Editing a nanobody against a DUF1476 protein

The target, a DUF1476 domain-containing protein from Alphaproteobacteria: MSVVATMNSKRATDEVRHANDELEHFYLEAKRNKKIANWAAKKLGLDKKEYFLELISADLTSAGPKPVIDRILNDFAKAGLEISEEKVWEKLREFESEILGEMLQAQAKQTKAEMKAKEKKDKKKKKK

The starting binder, a nanobody: EVQLVESGGGLVQAGGSLRLSCVASGIPVELLMAAWYRQPPGNERDWVATIFRDVTVYADSVKGRFTVSRDNAKNTLYLQMNSLEPEDTATYYCWDPIFEIWGQGTLVTVSS

Folding the sequences together gives this model.
Amino acid sequence: MSVVATMNSKRATDEVRHANDELEHFYLEAKRNKKIANWAAKKLGLDKKEYFLELISADLTSAGPKPVIDRILNDFAKAGLEISEEKVWEKLREFESEILGEMLQAQAKQTKAEMKAKEKKDKKKKKK
Amino acid sequence: EVQLVESGGGLVQAGGSLRLSCVASGIPVELLMAAWYRQPPGNERDWVATIFRDVTVYADSVKGRFTVSRDNAKNTLYLQMNSLEPEDTATYYCWDPIFEIWGQGTLVTVSS
């Protein structure tokens, strides 16, 4: 196996891993924004799906959490709700941690399943 | 309300090509995080590809043969399948992991 072939294989692997990491980041952000929007919609007496779609359509969810937080705070103020900015940030962090935990649990289940399949394969080999 | 509808499945000879469509409604497709899955007869659903914005990732089994793309004007996600093999025979689904919505699927049969 040539050095050039090895280098090309490593480069392709790095590009795939980078793309997967970026998608995982987008997934975390999207799910977090969905949860905070649903929470805010409940406080406002609004339809959860419609409120979240409104935020997405206004492109508030692609530039980090601040535009989403500011919109939610403005809507709370208009509705006469006394919910602090600190409380909204606290909920956002809470949801983010929850989603991250779910993603880590899913990864752990995947790894466990792969180990179980390998053990079956090794037992089959050992029997021969 | 977000909905996904697949179409474009059918019977195709090995080595052939087929393009599947997933029409989205309720959300602009350029804002959609979407995945293609497939379920071979009598088996579990297998991941095929995921797309969001400019990022696309493919399963090793389809890399180089399958391509995901979007047409924003038609609000449609495509799966272009080339160099098809009998092992690609499956019902193909598009899925939105954010809204947790599946389409109803479209059957692809690849004959030798």
């Amino acid at each position: 196996m040539s050095v050039v072939a090895t280098m090309n294989s490593k480069r392709a692997t790095d590009e795939v891993r980078h793309a997967n990491d970026e998608l995982e980041h987008f997934y975390l952000e999207a799910k977090r924004n969905k949860k905070i929007a649903n929470w805010a919609a409940k406080k406002l007496g609004l339809d959860k799906k419609e409120y979240f779609l409104e935020l997405i359509s206004a492109d508030l969810t692609s530039a980090g959490p601040k535009p989403v937080i500011d919109r939610i705070l403005n809507d709370f103020a208009k509705a006469g709700l006394e919910i602090s900015e600190e409380k909204v940030w606290e909920k956002l962090r809470e949801f983010e941690s929850e989603i991250l935990g779910e993603m880590l649990q899913a990864q752990a289940k995947q790894t466990k399943a792969e180990m179980k399949a390998k053990e079956k394969k090794d037992k089959k080999k050992k029997k021969k | 309300e977000v909905q996904l509808v697949e179409s474009g499945g059918g019977l195709v000879q090995a080595g052939g090509s087929l393009r599947l469509s997933c029409v989205a409604s309720g959300i602009p497709v350029e804002l959609l995080m979407a995945a293609w899955y497939r379920q071979p007869p009598g088996n579990e659903r297998d991941w095929v590809a995921t797309i969001f914005r400019d990022v696309t990732v493919y399963a090793d089994s389809v890399k180089g043969r399958f391509t995901v793309s979007r047409d924003n004007a038609k609000n449609t996600l495509y799966l272009q399948m080339n160099s098809l093999e009998p092992e690609d025979t499956a019902t193909y689904y598009c899925w939105d992991p954010i809204f947790e919505i599946w389409g109803q699927g479209t059957l692809v049969t690849v004959s030798s």

The site is mostly helical. One stretch of the target supplies Glu22, Leu23, Phe26, Tyr27, Ala30, Lys31 and Lys34. Another supplies Phe52, Leu53, Ile56 and Ser57, followed by loop residues Asp59, Thr61 and Ser62. The binder meets this surface with its three loops, CDR1, CDR2 and CDR3. Residues are numbered sequentially along each chain, not by an antibody scheme.

All structures and binding effects here are computed, and none is measured. Each mutant is built on and compared with the current lead, the best design so far.

1. Is binding better after F52A, or not? Better, yes, by prediction. The binder's Phe52, in CDR2, rests against the target's Phe26, and alanine keeps that contact with only a methyl group. The ring may be more bulk than this spot comfortably holds. This mutant becomes the current lead.

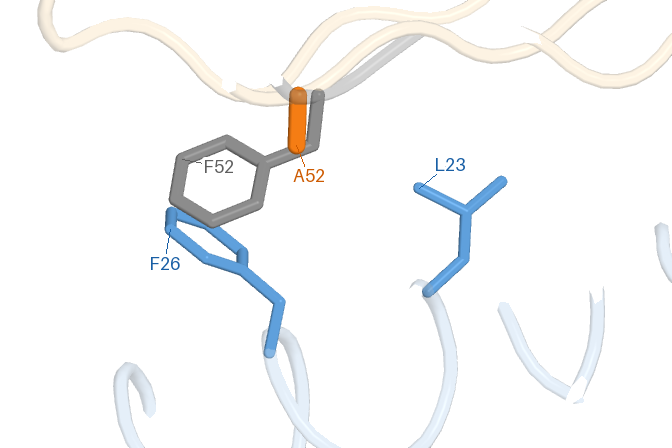
F52A beside the target's Leu23 and Phe26, with the old side chain in gray, the new one in orange and target residues in blue. The close-ups each come from a single predicted structure, whose polar contacts are dashed; a bond that most other predictions lack is treated as absent in the text.

2. Say we put E100W into the binder: gain, loss, or no real change? A large predicted loss. Glu100 in CDR3 forms a salt bridge with the target's Lys31, while tryptophan finds no stable partner. A new contact between the binder's Asp60 and the target's Arg11 apparently cannot make up for the missing charge pair. Glu100 stays.

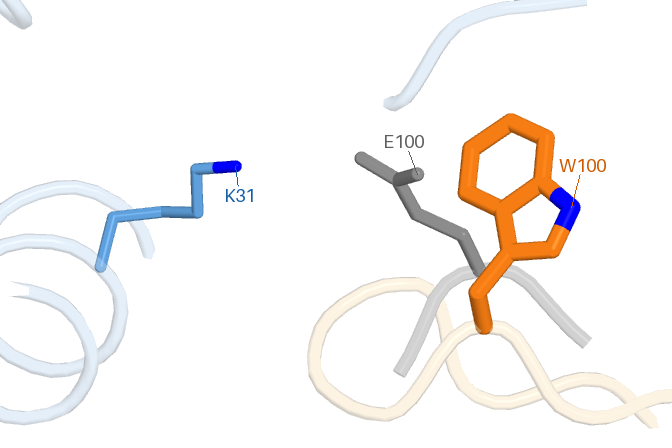
E100W with the target's Lys31.

3. Does M33A/T50I/W95L make this a better binder? No, a much worse one in the model. Met33 in CDR1 spans the target's Leu23, Phe26 and Tyr27, and alanine no longer reaches Leu23. In CDR2, Ile50 keeps threonine's contact with Leu23 and adds Tyr27. Trp95 in CDR3 only grazes the target's Met1, and leucine has no lasting contact. The binder's Glu100 also switches from Lys31 to Lys34. Shortening Met33 is a plausible cause, but the edits cannot be separated, and none is kept.

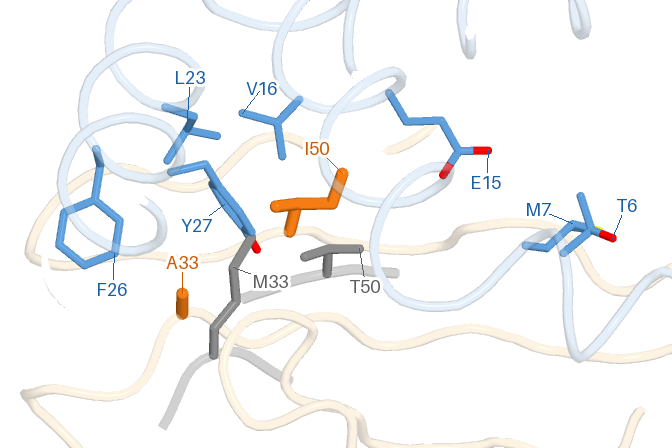
M33A/T50I among target residues including Leu23, Phe26 and Tyr27.

4. How would you describe the impact of R53I on binding? Negative, the prediction says. Arg53 in CDR2 lies against the target's Phe26, and so does isoleucine, so the contacts do not explain the drop. Arginine's long, flexible chain may fit an aromatic ring here better than a short, branched one. Arg53 stays.

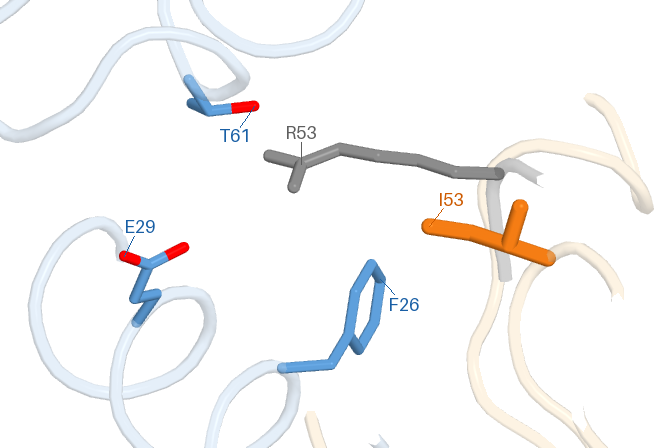
R53I with the target's Phe26, Glu29 and Thr61.

5. Is binding better after V55I? Not better; it is predicted to be about unchanged. Valine and isoleucine at this CDR2 position both touch the target's Ala19, Glu22 and Leu23. The extra carbon seems to fit without adding anything useful, and the current lead keeps valine.

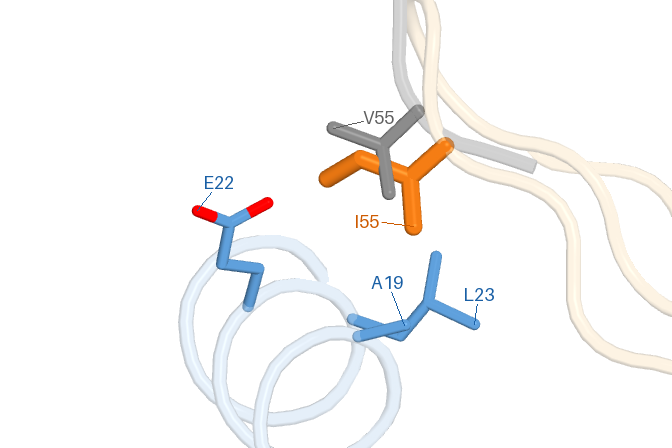
V55I with the target's Ala19, Glu22 and Leu23.

6. Suppose we make F99S: gain, loss, or no real change? A heavy loss is predicted. Phe99 in CDR3 sits against a hydrophobic patch formed by the target's Phe52, Leu53 and Ile56. Small, polar serine leaves that patch and merely brushes Lys34. The binder's neighboring Ile98 also loses the target's Phe52, and its backbone hydrogen bond moves from Lys34 to Lys31. A sizeable nonpolar side chain at 99 probably helps seat the whole loop, and the edit is dropped.

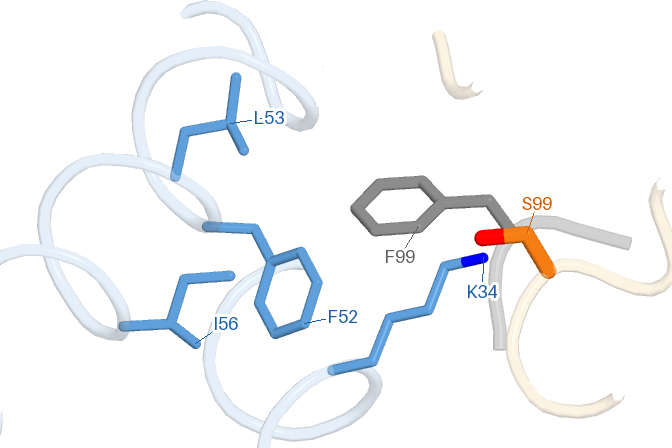
F99S with the target's Lys34, Phe52, Leu53 and Ile56.

7. Does V57S improve the binder? Yes, in the model it does. Val57 in CDR2 lies against the target's Ala19, Asn20 and Leu23. Serine trades that packing for a hydrogen bond to Asn20, and a small hydroxyl may suit this partly polar edge of the site. The current lead now carries F52A/V57S.

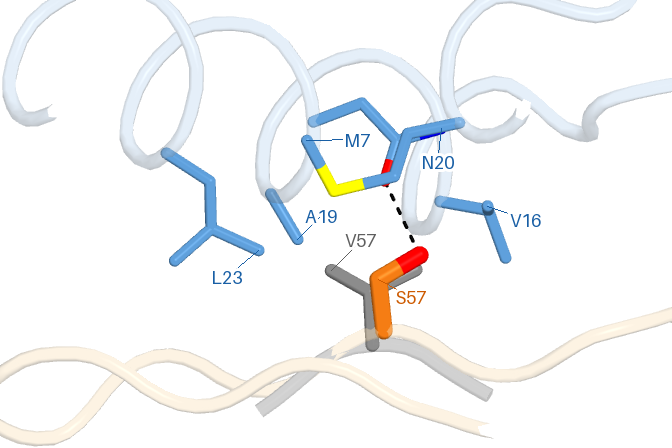
V57S among target residues including Ala19, Asn20 and Leu23.

8. What is the impact of L31I/T50P/R53N on binding? Strongly negative, by computation. In the current lead, Leu31 in CDR1 touches the target's Ile56, Thr50 touches Met7 and Leu23, and Arg53 touches Phe26. The mutant cannot be placed reliably on the target, so its contacts are unknown. Proline, lacking a backbone NH, could disturb the strand leading into CDR2, but any of the edits may contribute. All are discarded.

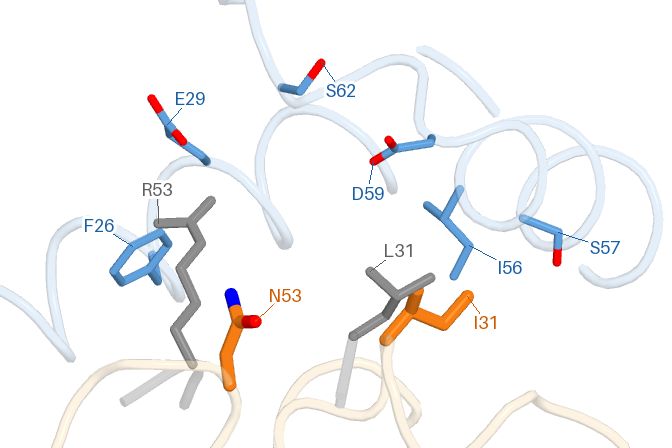
L31I/R53N with target residues including Phe26 and Ile56.

9. Is binding better after V55I, now that Ser57 is present? No; again the prediction hardly moves. Isoleucine keeps the target's Glu22 and Leu23 but loses Ala19 as the binder shifts. The binder's Ser57 exchanges its hydrogen bond to Asn20 for one to the backbone of His18, while its Tyr37 and Trp47 meet the target's Arg11 and His18, respectively. These changes seem to balance, and Val55 stays.

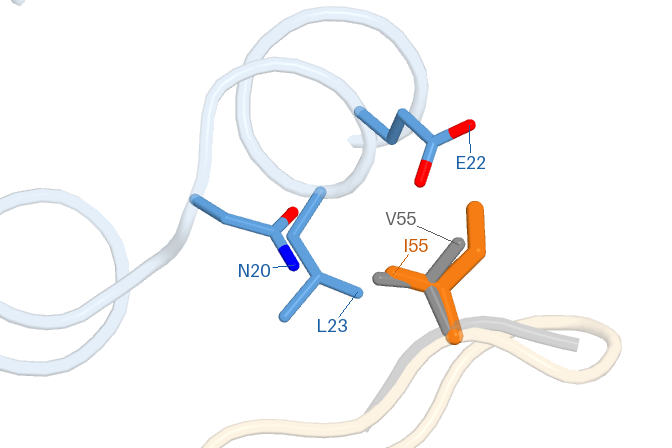
V55I with the target's Asn20, Glu22 and Leu23, the old binder overlaid on the new pose.

10. Say we engineer A52F/T56I/F99L: gain, loss, or no real change? A predicted loss. The restored ring at 52 still meets the target's Phe26. Thr56 in CDR2 skims Ala19 and Leu23, whereas isoleucine holds no contact. Leu99 keeps the target's Phe52 but not Ile56. The binder shifts, and its Glu100 gains a salt bridge to Lys34, but Met33 loses Leu23, Val55 loses Ala19 and Ser57 loses Asn20. Mutant 1 makes the returning ring a suspect, though it is not isolated here. The current lead stands.

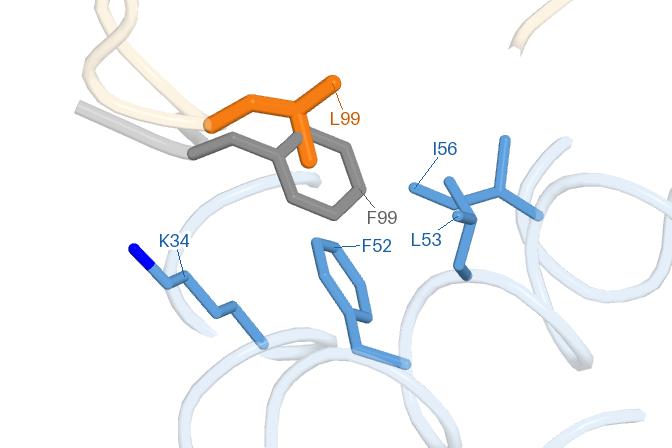
F99L with the target's Lys34, Phe52, Leu53 and Ile56.

11. Does F99L alone make a better binder? No, it is modelled as much the same. Phenylalanine touches the target's Phe52 and Ile56, while leucine touches Phe52 and Leu53. Set beside the serine result, this suggests that the patch needs hydrophobic bulk but not necessarily a ring. The edit is not adopted at this step.

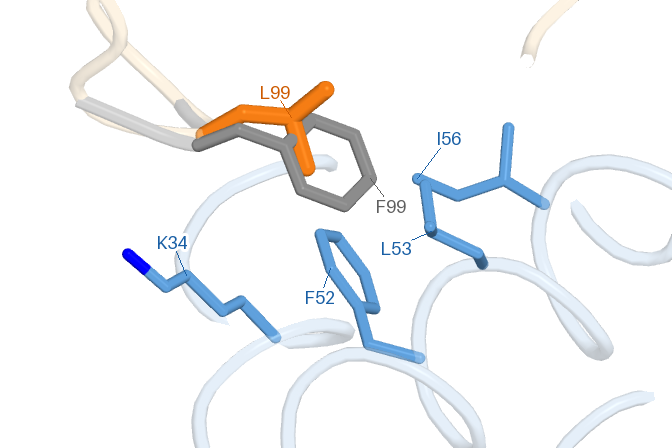
F99L with the target's Lys34, Phe52, Leu53 and Ile56, the old binder superposed on the new pose.

12. How would you describe the impact of I27L/R53I/E100A? Very negative, according to the prediction. Before the edits, Ile27 in CDR1 contacts the target's Leu53 and Ile56, Arg53 contacts Phe26, and Glu100 pairs with Lys31. Afterward, no trustworthy binding arrangement emerges. R53I is already unfavorable alone, and alanine cannot form the salt bridge, so both may contribute. The part played by I27L is unknown, and nothing is carried forward.

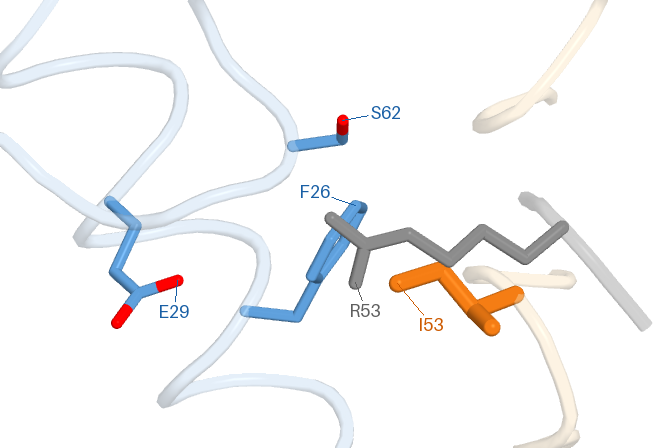
R53I with the target's Phe26, Glu29 and Ser62.

13. Is binding better after A52Y/V55K/S57V, or not? Not; it is predicted to be far worse. Tyr52 still touches the target's Phe26. Lys55 trades valine's packing for a salt bridge with Glu22 and a contact with Phe26. Val57 touches Ala19 but cannot make serine's hydrogen bond to Asn20. As the binder shifts, its Arg53 leaves Phe26 and its Phe99 leaves Ile56. Restoring bulk at 52 and valine at 57 undoes earlier gains, which probably outweighs any benefit from the new salt bridge. The mutant is set aside.

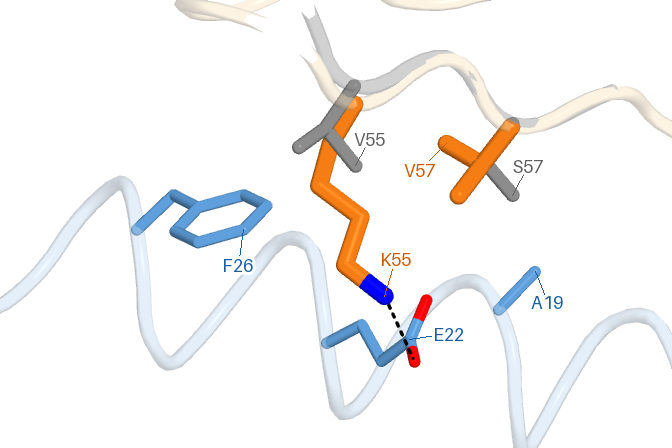
A52Y's companion edits V55K/S57V with the target's Ala19, Glu22 and Phe26, the old binder overlaid on the new pose.

14. Say we introduce V29I/A34L/F99L: gain, loss, or no real change? A predicted gain. Positions 29 and 34 in CDR1 have no stable target contact before or after. Leu99 again exchanges the target's Ile56 for Leu53 while keeping Phe52. The binder shifts, and the backbone of its Pro97 gains a hydrogen bond to the target's Lys31. Since F99L alone changes little, the larger CDR1 side chains may help indirectly by shaping the loops, though no single edit can be credited. This mutant becomes the current lead.

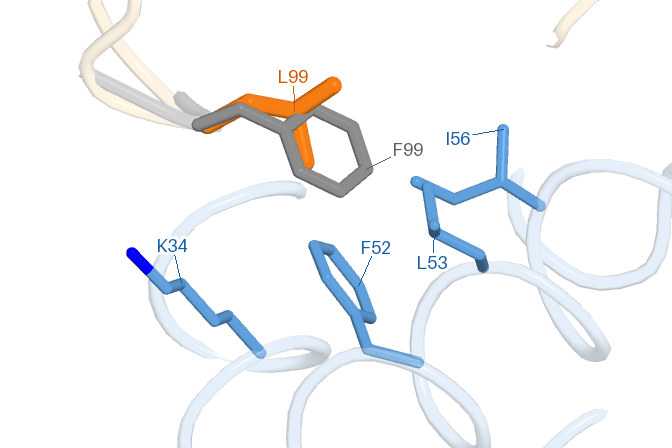
F99L near the target's Lys34, Phe52, Leu53 and Ile56, with the old binder laid over the new pose.

15. Does E30R make this a better binder? No, its predicted binding is about the same. Glu30 in CDR1 has no steady partner, and arginine only just reaches the target's Asp59, apparently too loosely for the opposite charges to help. The binder shifts, bringing its Tyr37 to the target's Val3 and its Trp47 and Thr50 to Met7, while Pro97 loses its hydrogen bond. Glu30 stays.

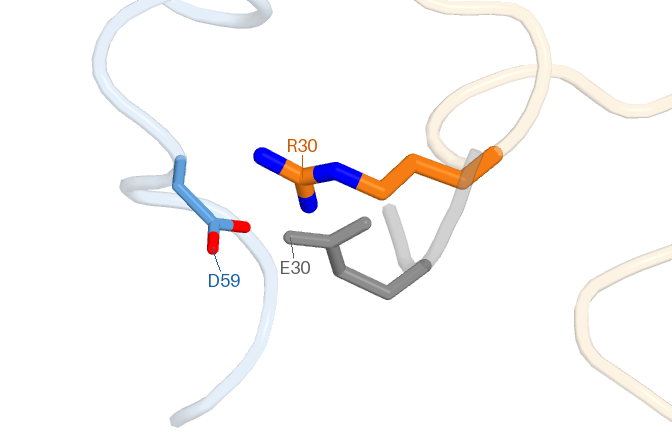
E30R with the target's Asp59.

16. What impact does M33I/R53I/P97A have? A strongly negative one, in the model. In the current lead, Met33 covers the target's Leu23, Phe26 and Tyr27, Arg53 meets Phe26, and Pro97 bonds through its backbone to Lys31. The mutant has no dependable pose. Beyond the predicted cost of R53I, isoleucine may lack methionine's reach and alanine may loosen CDR3, but their shares are unknown. None of the edits is kept.

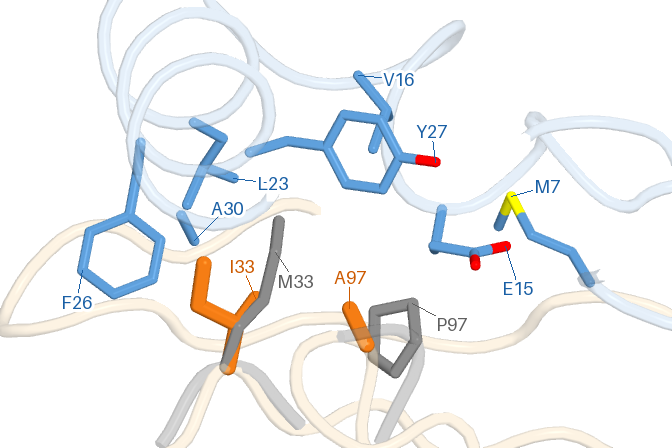
M33I/P97A with target residues including Leu23, Phe26 and Tyr27, the mutant overlaid on the earlier design's pose.

17. Is binding better after T56I? Not better; it is computed as essentially unchanged. Threonine and isoleucine both only graze the target's Leu23, so added hydrophobicity has little to act on. The binder's Pro97 again loses its hydrogen bond to Lys31, which suggests that this bond is not critical. Thr56 stays.

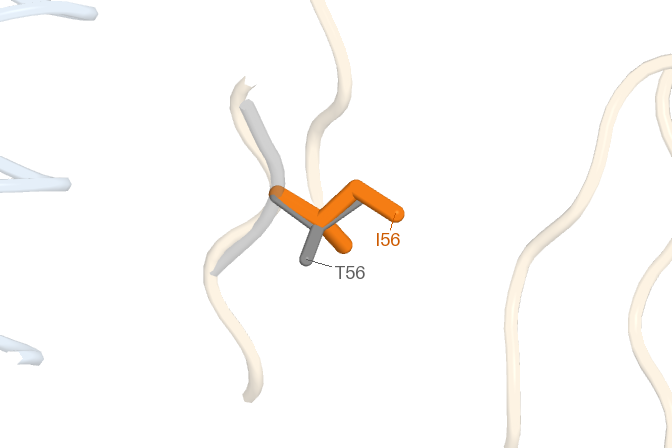
T56I, with the old binder overlaid on the new pose and no target residue near enough to draw.

The best design overall is mutant 14, carrying V29I/A34L/F52A/V57S/F99L. It has a confidently modelled interface and is predicted to bind far better than the starting nanobody.

Its sequence: EVQLVESGGGLVQAGGSLRLSCVASGIPIELLMLAWYRQPPGNERDWVATIARDVTSYADSVKGRFTVSRDNAKNTLYLQMNSLEPEDTATYYCWDPILEIWGQGTLVTVSS

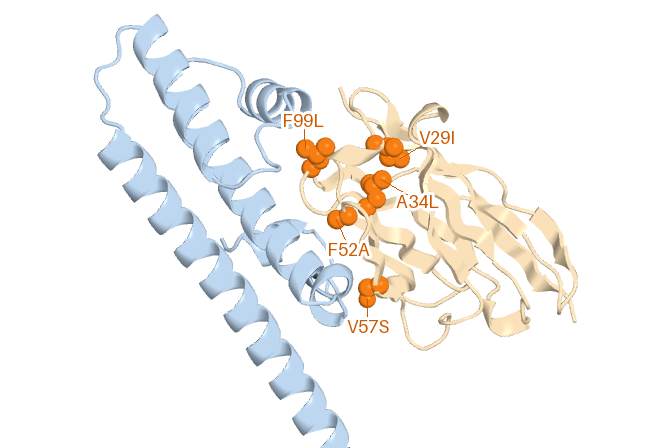
The final complex, with the target in pale blue, the binder in pale orange and side chains that differ from the start as orange spheres.

The predictions favor a binder that covers both hydrophobic stretches of this target. Around the target's Leu23, Phe26 and Tyr27, they favor flexible Met33, small Ala52 and long Arg53, supported by Thr50 and Val55. Arg53 has direct support from a single edit, whereas Met33 is changed only in combinations. Serine is preferred to valine at binder position 57, although its hydrogen bond to Asn20 is not among the final design's contacts.

On the target's Phe52, Leu53 and Ile56, the predictions favor nonpolar side chains: leucine or phenylalanine at binder position 99, alongside Val2, Ile27 and Leu31. The binder's Ile98 links the two stretches, touching Tyr27, Ala30, Lys31 and Phe52 and bonding through its backbone to Lys34. Next to it, an acidic Glu100 complements the target's Lys31. Ile29 and Leu34 are worth keeping as part of the favored combination, though neither holds a target contact.

The predictions argue against an aromatic ring at binder position 52, isoleucine at 53, a small polar residue at 99 and loss of the acid at 100. Isoleucine at 55 or 56 and arginine at 30 are expected to make little difference.